# A helical minibinder against the chaperone FliS

The starting design was a 63-residue minibinder that laid three helices against FliS, a flagellar secretion chaperone from Xanthomonadaceae. Every structure and binding effect described here was predicted by computation, and none was measured.

The target sequence: MYPSRGNADAYKSAAIHSGVELPPQRKLALLLSGAIDRIRLAETQIQNGQISEKLTTINTVLTILEALRASLDHDGGGEIADRLSSIYTTAEARLVSANAQNDLEGLRAVVRLLTPIEQAFRQLATPSASEPPTEPPSTPTSRHA

The starting design: DPELRRKLRRMEELEDELADAGDDDEDVREKSREYVRLMVEAFAEDGDAAASAVFAGLKFLSQ

This is the structural model for those sequences.
């Protein structure tokens, strides 16, 4: 594959090129980015005394997180799915508490929890970041070994 | 599996530290970078099958 770059690289390139729909990791990153932006909007709404708007904003975030948690395959997803479920559950619980108390620090804590998850899914959506270089340029004679 | 469990345990520690972080933006940024690395590595070790299983329901969310 790497040494023979023809079929494997063409296959991966064709999959990326034909991916008119977003990769799942990119969809997750966008949903999480939208949730984070809304939590930050809710901070501003609290600071401006817009409490009714803040309630609606946080309810939207809770709906996003519940949908993300419900989309996990707990039976087949292994320990990673369990970890994500725990994170989403913790974020939901912290948001409910912060929402009831207009707690700016509580909202900021949730942003700190979700931000690295969003960033991880962004990295997973860019497969070149995790693949080795196609070829070092220095040894022209053989590619195996 | 022992390596994956060790990474997941460290991620759980980082989650608590990030939630309770103070005003030290540099410390938060460093912990966030470690979390990202561990999560990306965990997905790479579990392969495409686990990632596909975790994301199976996403098409229902894109209404």
């Amino acid at each position: 594959m790497y040494p023979s770059r023809g079929n494997a690289d063409a296959y991966k390139s064709a999959a990326i090129h034909s991916g008119v729909e977003l990769p799942p990791q990119r969809k997750l990153a966008l949903l999480l980015s939208g949730a984070i932006d809304r939590i930050r909007l809710a901070e501003t709404q609290i600071q401006n005394g817009q409490i009714s708007e803040k309630l609606t904003t946080i309810n939207t975030v809770l709906t996003i997180l519940e949908a993300l948690r419900a989309s996990l395959d707990h039976d087949g997803g292994g320990e990673i799915a369990d970890r994500l479920s725990s994170i989403y559950t913790t974020a939901e619980a912290r948001l409910v508490s912060a929402n009831a108390q207009n707690d700016l620090e509580g909202l900021r804590a949730v942003v700190r929890l979700l931000t690295p998850i969003e960033q991880a899914f962004r990295q997973l959506a860019t497969p070149s970041a995790s693949e080795p270089p196609t070829e070092p340029p220095s040894t022209p004679t053989s590619r195996h070994a | 599996d022992p390596e994956l469990r060790r990474k997941l345990r460290r991620m759980e520690e980082l989650e608590d530290e990030l939630a309770d972080a103070g005003d030290d933006d540099e410390d938060v940024r460093e912990k966030s970078r470690e979390y990202v690395r561990l999560m990306v590595e965990a997905f790479a070790e579990d392969g495409d099958a686990a990632a596909s299983a975790v994301f199976a329901g996403l098409k229902f969310l894109s209404q």

The binder's first helix made mostly charged contacts, with salt bridges to the target's Glu79, Arg83 and Arg94. Its second helix rested on a largely nonpolar stretch of the target from Pro116 to Leu124. Its third helix reached from the target's Gly77 loop to Pro24 and Leu28. This design was the first incumbent, the best so far, and each variant was made from the incumbent and compared with it.

1. Phe43Leu was predicted to be a large regression from the incumbent. In the binder's second helix, Phe43 sat against the target's Ile80, Phe121 and Leu124. Leucine touched the same residues, so the contacts alone did not explain the loss. Perhaps the larger, flat ring filled that nonpolar space more snugly.

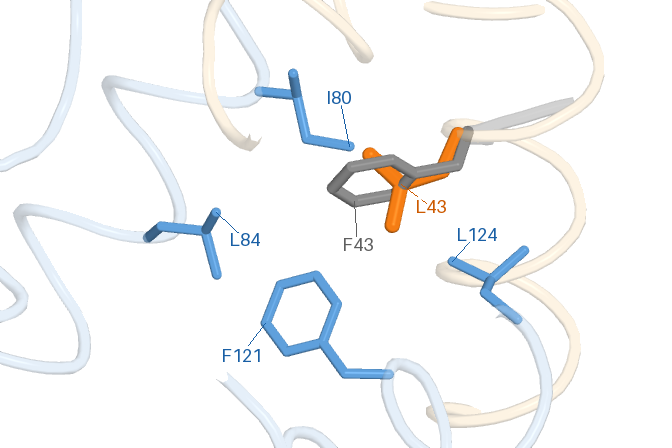
Phe43Leu beside the target's Ile80, Phe121 and Leu124, with the old side chain gray, the new one orange and target residues blue. Each close-up shows one of several predicted models, with close polar atoms joined by dashes; some don't hold up in repeat predictions, and the text doesn't count them.

2. With Leu4Val/Arg5Gln, the predicted affinity fell sharply. In the first helix, Leu4 had only grazed the target's Glu79 and Ile80, while Arg5 formed a salt bridge with Glu79. The variant could not be placed reliably on the target. Valine suits a helix less well than leucine, and glutamine lacks arginine's charge, but neither edit could be blamed separately.

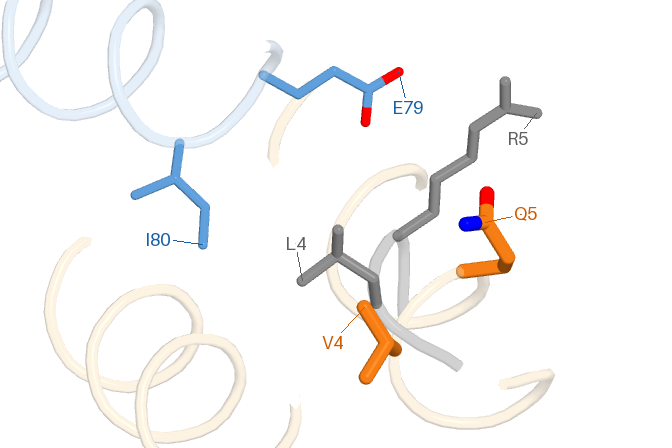
Leu4Val/Arg5Gln near the target's Glu79 and Ile80.

3. Against the target, Leu18Trp made for a much worse binder in the prediction. Leu18, late in the first helix, leaned on the target's Arg112 and hydrogen-bonded to it through the backbone. With tryptophan, no dependable pose emerged, suggesting that the bulky indole did not fit this arrangement.

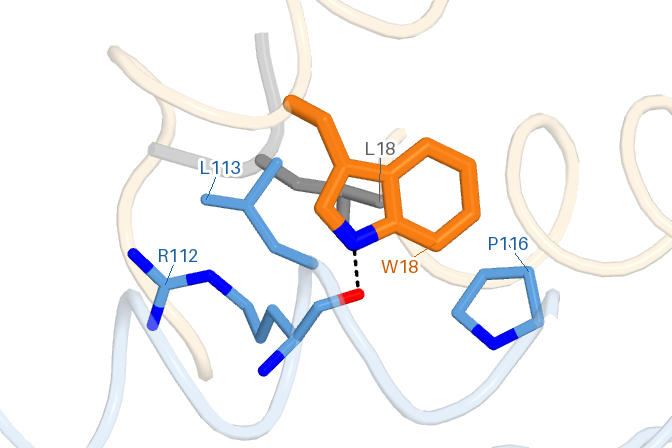
Leu18Trp with the target's Arg112, Leu113 and Pro116.

4. The call for Glu15Tyr was that predicted binding was far down. Glu15, in the first helix, had paired with the target's Arg83 while lying against Ile87 and Leu113. The variant's position was uncertain. Tyrosine removed the charge and added a large ring, and either could have unsettled the site.

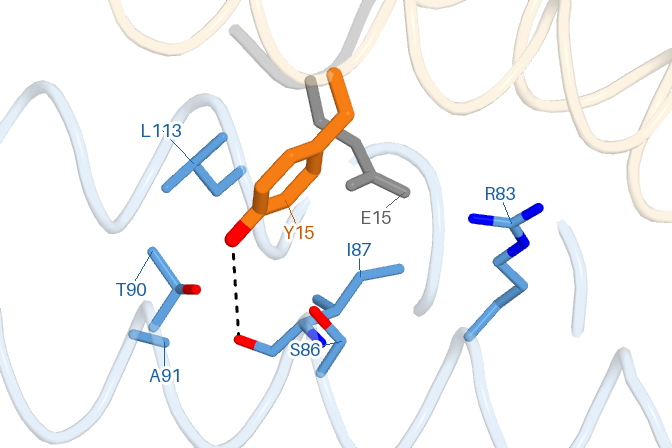
Glu15Tyr among the target's Arg83, Ile87 and Leu113.

5. Arg5His/Leu58Gln brought essentially no predicted change from the incumbent, and was not kept. His5 replaced the salt bridge to the target's Glu79 with a hydrogen bond. In the third helix, Gln58 stayed on the target's Pro24 but exchanged Leu28 for Lys27, and the binder's Leu61 gained contact with the target's Leu31. Both positions seemed tolerant, although opposing effects might have cancelled.

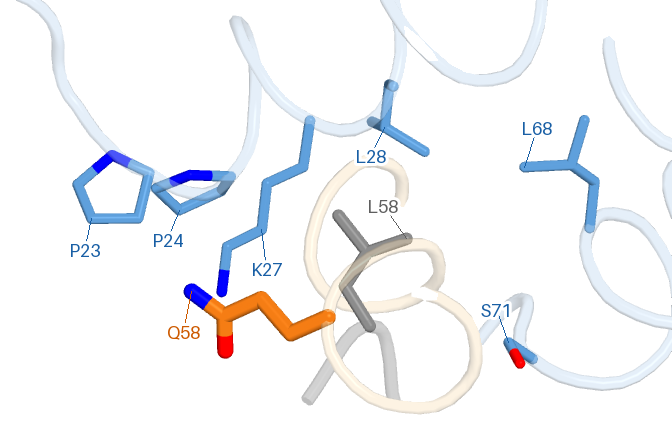
Leu58Gln beside the target's Pro24, Lys27 and Leu28.

6. With Arg5Lys, the computed affinity stayed about where it was, and the incumbent stood. Lysine preserved both the packing and the salt bridge with the target's Glu79, as might be expected when one long, positive side chain replaces another.

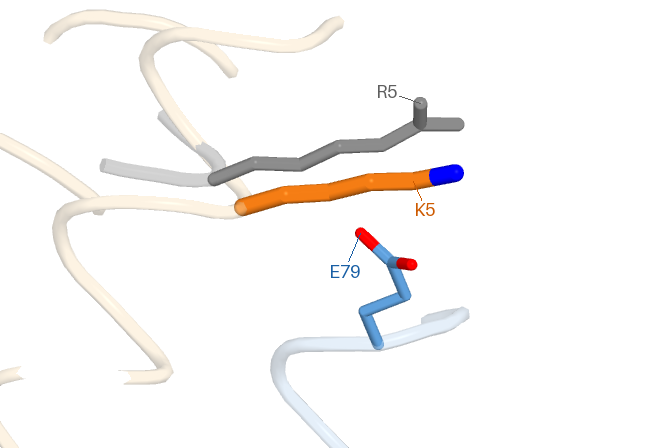
Arg5Lys opposite the target's Glu79.

7. Glu15Arg/Val40Asn made for a far worse binder in the model. The binder's Glu15 had bridged to the target's Arg83, and Val40, in the second helix, had nestled against the target's Ala120, Gln123 and Leu124. The new contacts could not be established. One edit put a positive charge where an arginine partner had been, and the other put an amide on a mostly nonpolar face, so either might have been responsible.

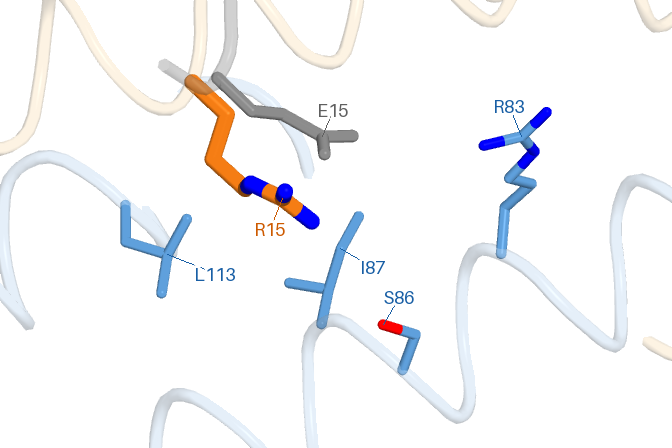
Glu15Arg with the target's Arg83, Ile87 and Leu113.

8. For Ala19Asp, the call was a steep drop in predicted binding. Near the end of the first helix, Ala19 had touched the target's Leu113 and made a backbone hydrogen bond to Arg112. The variant had no trustworthy pose. A carboxylate is costly to remove from water, and it probably made a poor substitute for a methyl group against leucine.

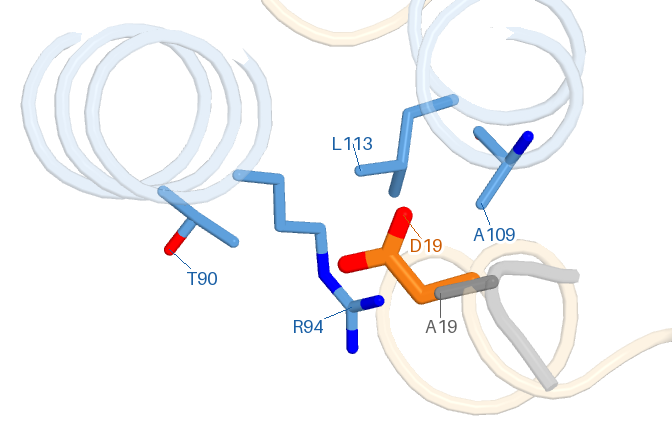
Ala19Asp laid onto the incumbent's pose, near the target's Arg94, Ala109 and Leu113.

9. Ala21Trp/Ala53Lys was modelled as a major step back from the incumbent. Ala21, in the loop after the first helix, had contacted the target's Arg112 through packing and a backbone hydrogen bond. Ala53, in the third helix, had lain against the target's Gly77. No clear binding mode remained. Both edits added bulk where a small residue met the target, so crowding was plausible at either site.

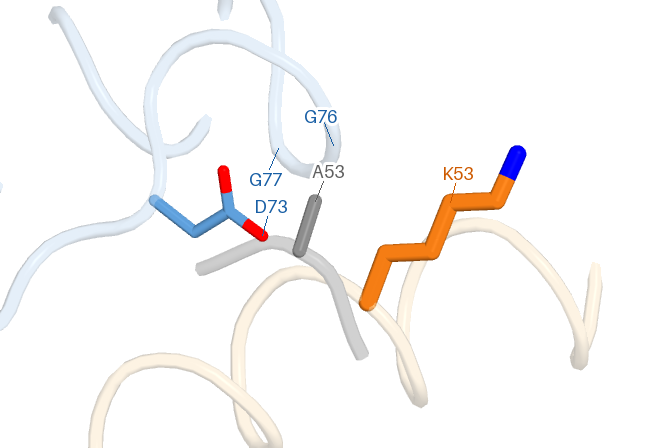
Ala53Lys beside the target's Asp73, Gly76 and Gly77.

10. With Leu8Arg, the expected affinity fell a long way. Leu8, in the first helix, had rested against the target's Glu79 and Arg83, whose side chains offer nonpolar carbon below their charged tips. The variant could not be positioned with confidence. Arginine might have paired with the glutamate, but repulsion from Arg83 or the loss of leucine's packing may have mattered more.

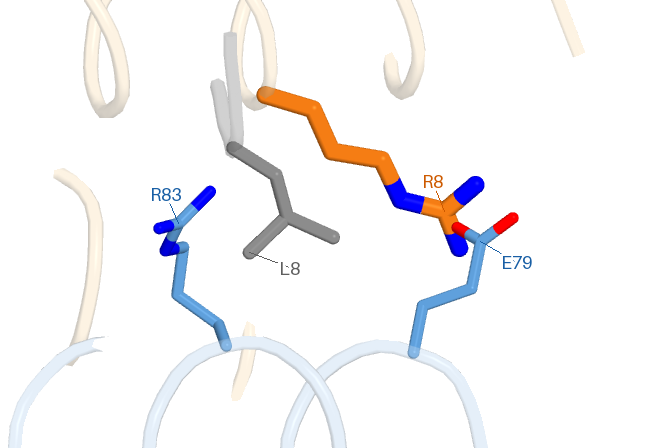
Leu8Arg laid onto the incumbent's pose, with the target's Glu79 and Arg83.

11. Against the target, Val54His made for a much weaker predicted binder. Val54, in the third helix, had only brushed the target's Ser71, Leu72 and Leu84. Histidine pressed against the target's Leu28, Leu72 and Tyr88 and hydrogen-bonded to that tyrosine, while the binder's Leu58 gained the target's Lys27. The added contacts did not account for the result. Burying a polar ring among leucines may have cost more than the hydrogen bond returned.

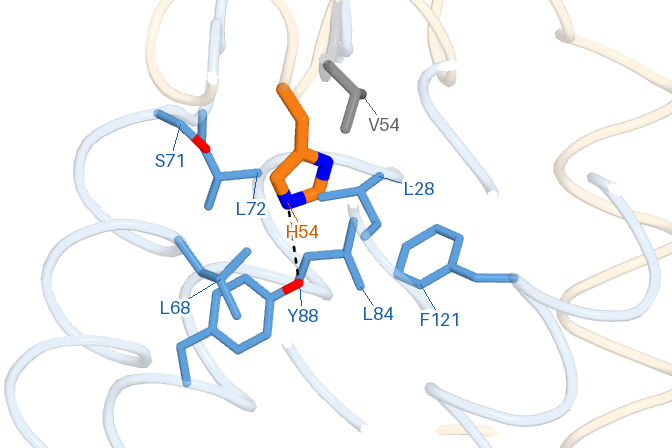
Val54His among the target's Leu28, Leu72, Leu84 and Tyr88.

12. The call for Glu15Asp/Val40Leu was that computed binding was heavily down. The pose became unreliable, leaving only the old contacts to reason from. Aspartate kept the charge at binder position 15 but might have fallen short of the target's Arg83, while leucine at position 40 might have crowded the target's Ala120 and Leu124. The two effects could not be separated.

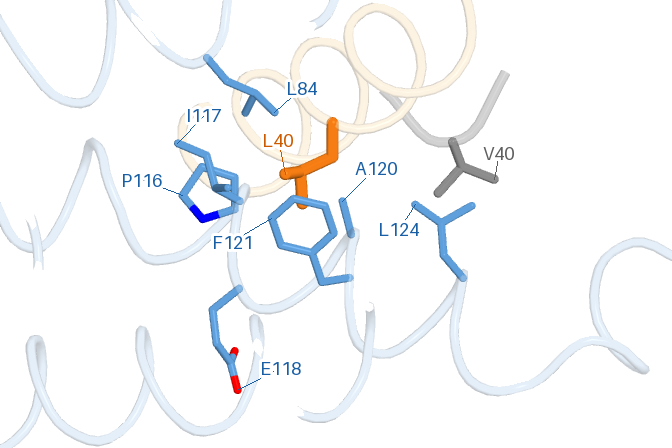
Val40Leu laid onto the incumbent's pose, near the target's Ala120, Phe121 and Leu124.

13. Arg5Tyr/Ala19Glu was a large predicted regression from the incumbent, which was still the starting design. The variant found no settled placement. Tyrosine could not keep the salt bridge to the target's Glu79, and glutamate put a charge where alanine had met the target's Leu113. The resemblance to Ala19Asp cast suspicion on position 19, though this pair did not isolate it.

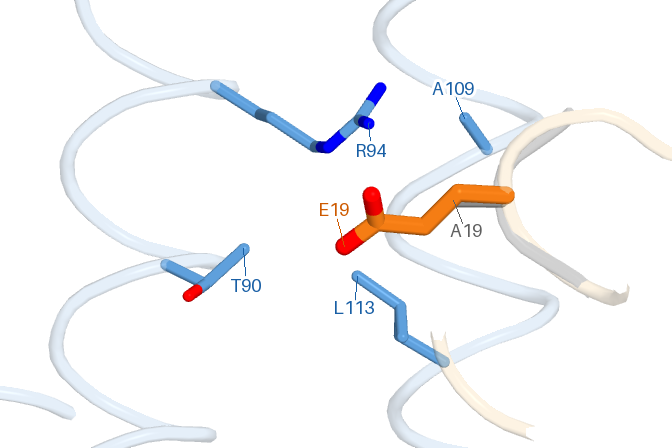
Ala19Glu laid onto the incumbent's pose, beside the target's Arg94, Ala109 and Leu113.

14. With Ala53Gly, the predicted affinity rose, and this variant became the incumbent. Where alanine had leaned on the target's Gly77, glycine formed a backbone-to-backbone hydrogen bond with Asp73. The binder's Met39 and Val54 also gained packing against the target's Leu84, and its Ala42 against the target's Ile80. Removing the methyl group seemingly let the third helix settle closer to the target's loop, repaying glycine's usual cost to helix stability.

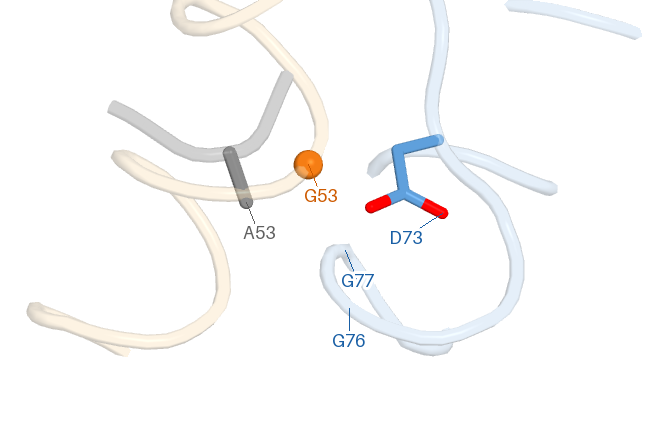
Ala53Gly beside the target's Asp73, Gly76 and Gly77.

15. Arg5Ser/Asp46Glu made for a better binder in the prediction, and both edits joined Gly53 in the new incumbent. Ser5 gave up the salt bridge to the target's Glu79 and held no lasting contact. In the second helix, Asp46 had simply touched the target's Ile80, whereas Glu46 also met Gly78 and hydrogen-bonded to the backbone of Glu79 and Ile80. New backbone-to-backbone hydrogen bonds joined the binder's Ala49 and Gly57 to the target's Gly78 and Ser71, respectively. The binder's Val54 traded the target's Leu72 for Ile80, while its Met39 and Leu58 lost the target's Leu84 and Leu28. Glutamate's extra reach may have let it cap the start of a target helix, where backbone amides lack partners, but neither edit was tested alone.

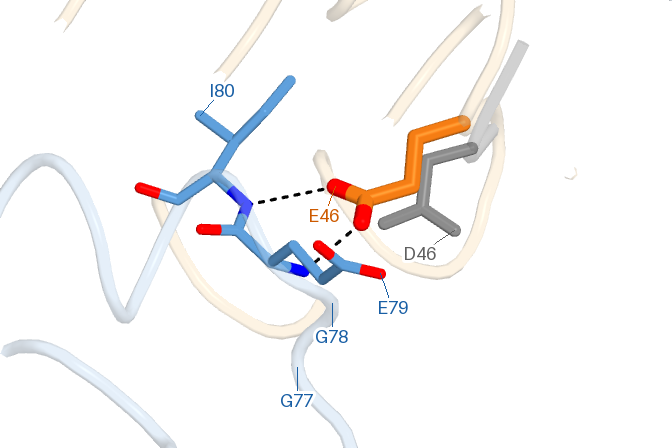
Asp46Glu with the target's Gly78, Glu79 and Ile80.

16. For Val40Ile, the call was that predicted binding was roughly flat, so valine stayed. Isoleucine kept the target's Gln123 and Leu124 but lost Ala120. The binder's Glu15 and Val36 also lost packing against the target's Arg83 and Gln119, respectively. The site apparently accepted a slightly larger branched side chain without gaining from it.

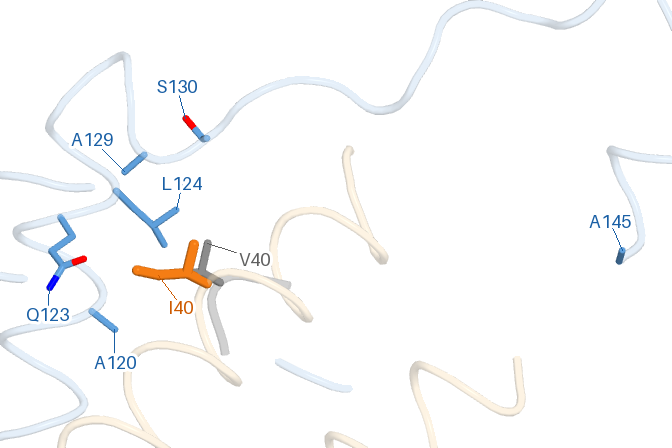
Val40Ile against the target's Ala120, Gln123 and Leu124.

The best design overall was variant 15, which carried Arg5Ser/Asp46Glu/Ala53Gly and was predicted to bind far better than the start.

Its sequence: DPELSRKLRRMEELEDELADAGDDDEDVREKSREYVRLMVEAFAEEGDAAASGVFAGLKFLSQ

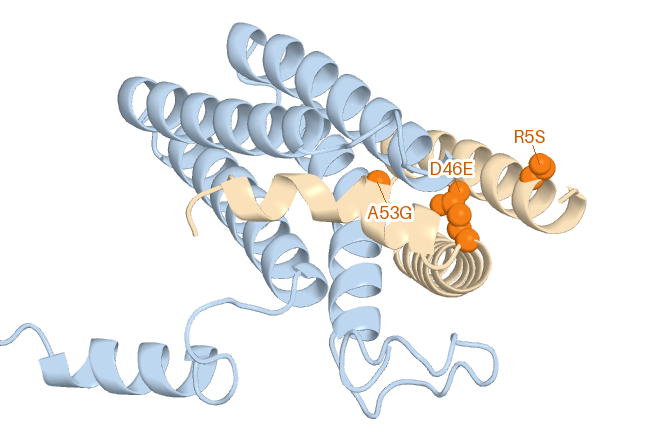
The whole final complex, with the target pale blue, the binder pale orange and the side chains that differ from the start as orange spheres.

What, then, did FliS want from a binder? The predictions favored a nonpolar center, with the binder's Tyr35, Val36, Met39, Val40 and Phe43 along the target's helix from Pro116 to Leu124, and the binder's Val54 against the target's Ile80, Leu84 and Phe121. They preferred phenylalanine to leucine at position 43 and valine to histidine at 54, and accepted valine or isoleucine at 40. In the first helix they favored leucines at 8 and 18, glutamate at 15 facing the target's Arg83, and a small, uncharged residue at 19, while the salt bridge from position 5 was dispensable.

The predicted gains came with hydrogen bonds to the target's backbone between Ser71 and Ile80. There the predictions favored glycine at binder position 53 and, together with Ser5, glutamate at 46. They argued against added bulk beside the target's Arg112, against arginine at binder position 8 or an acid at 19, and against placing a polar ring among nonpolar residues, even when it added contacts.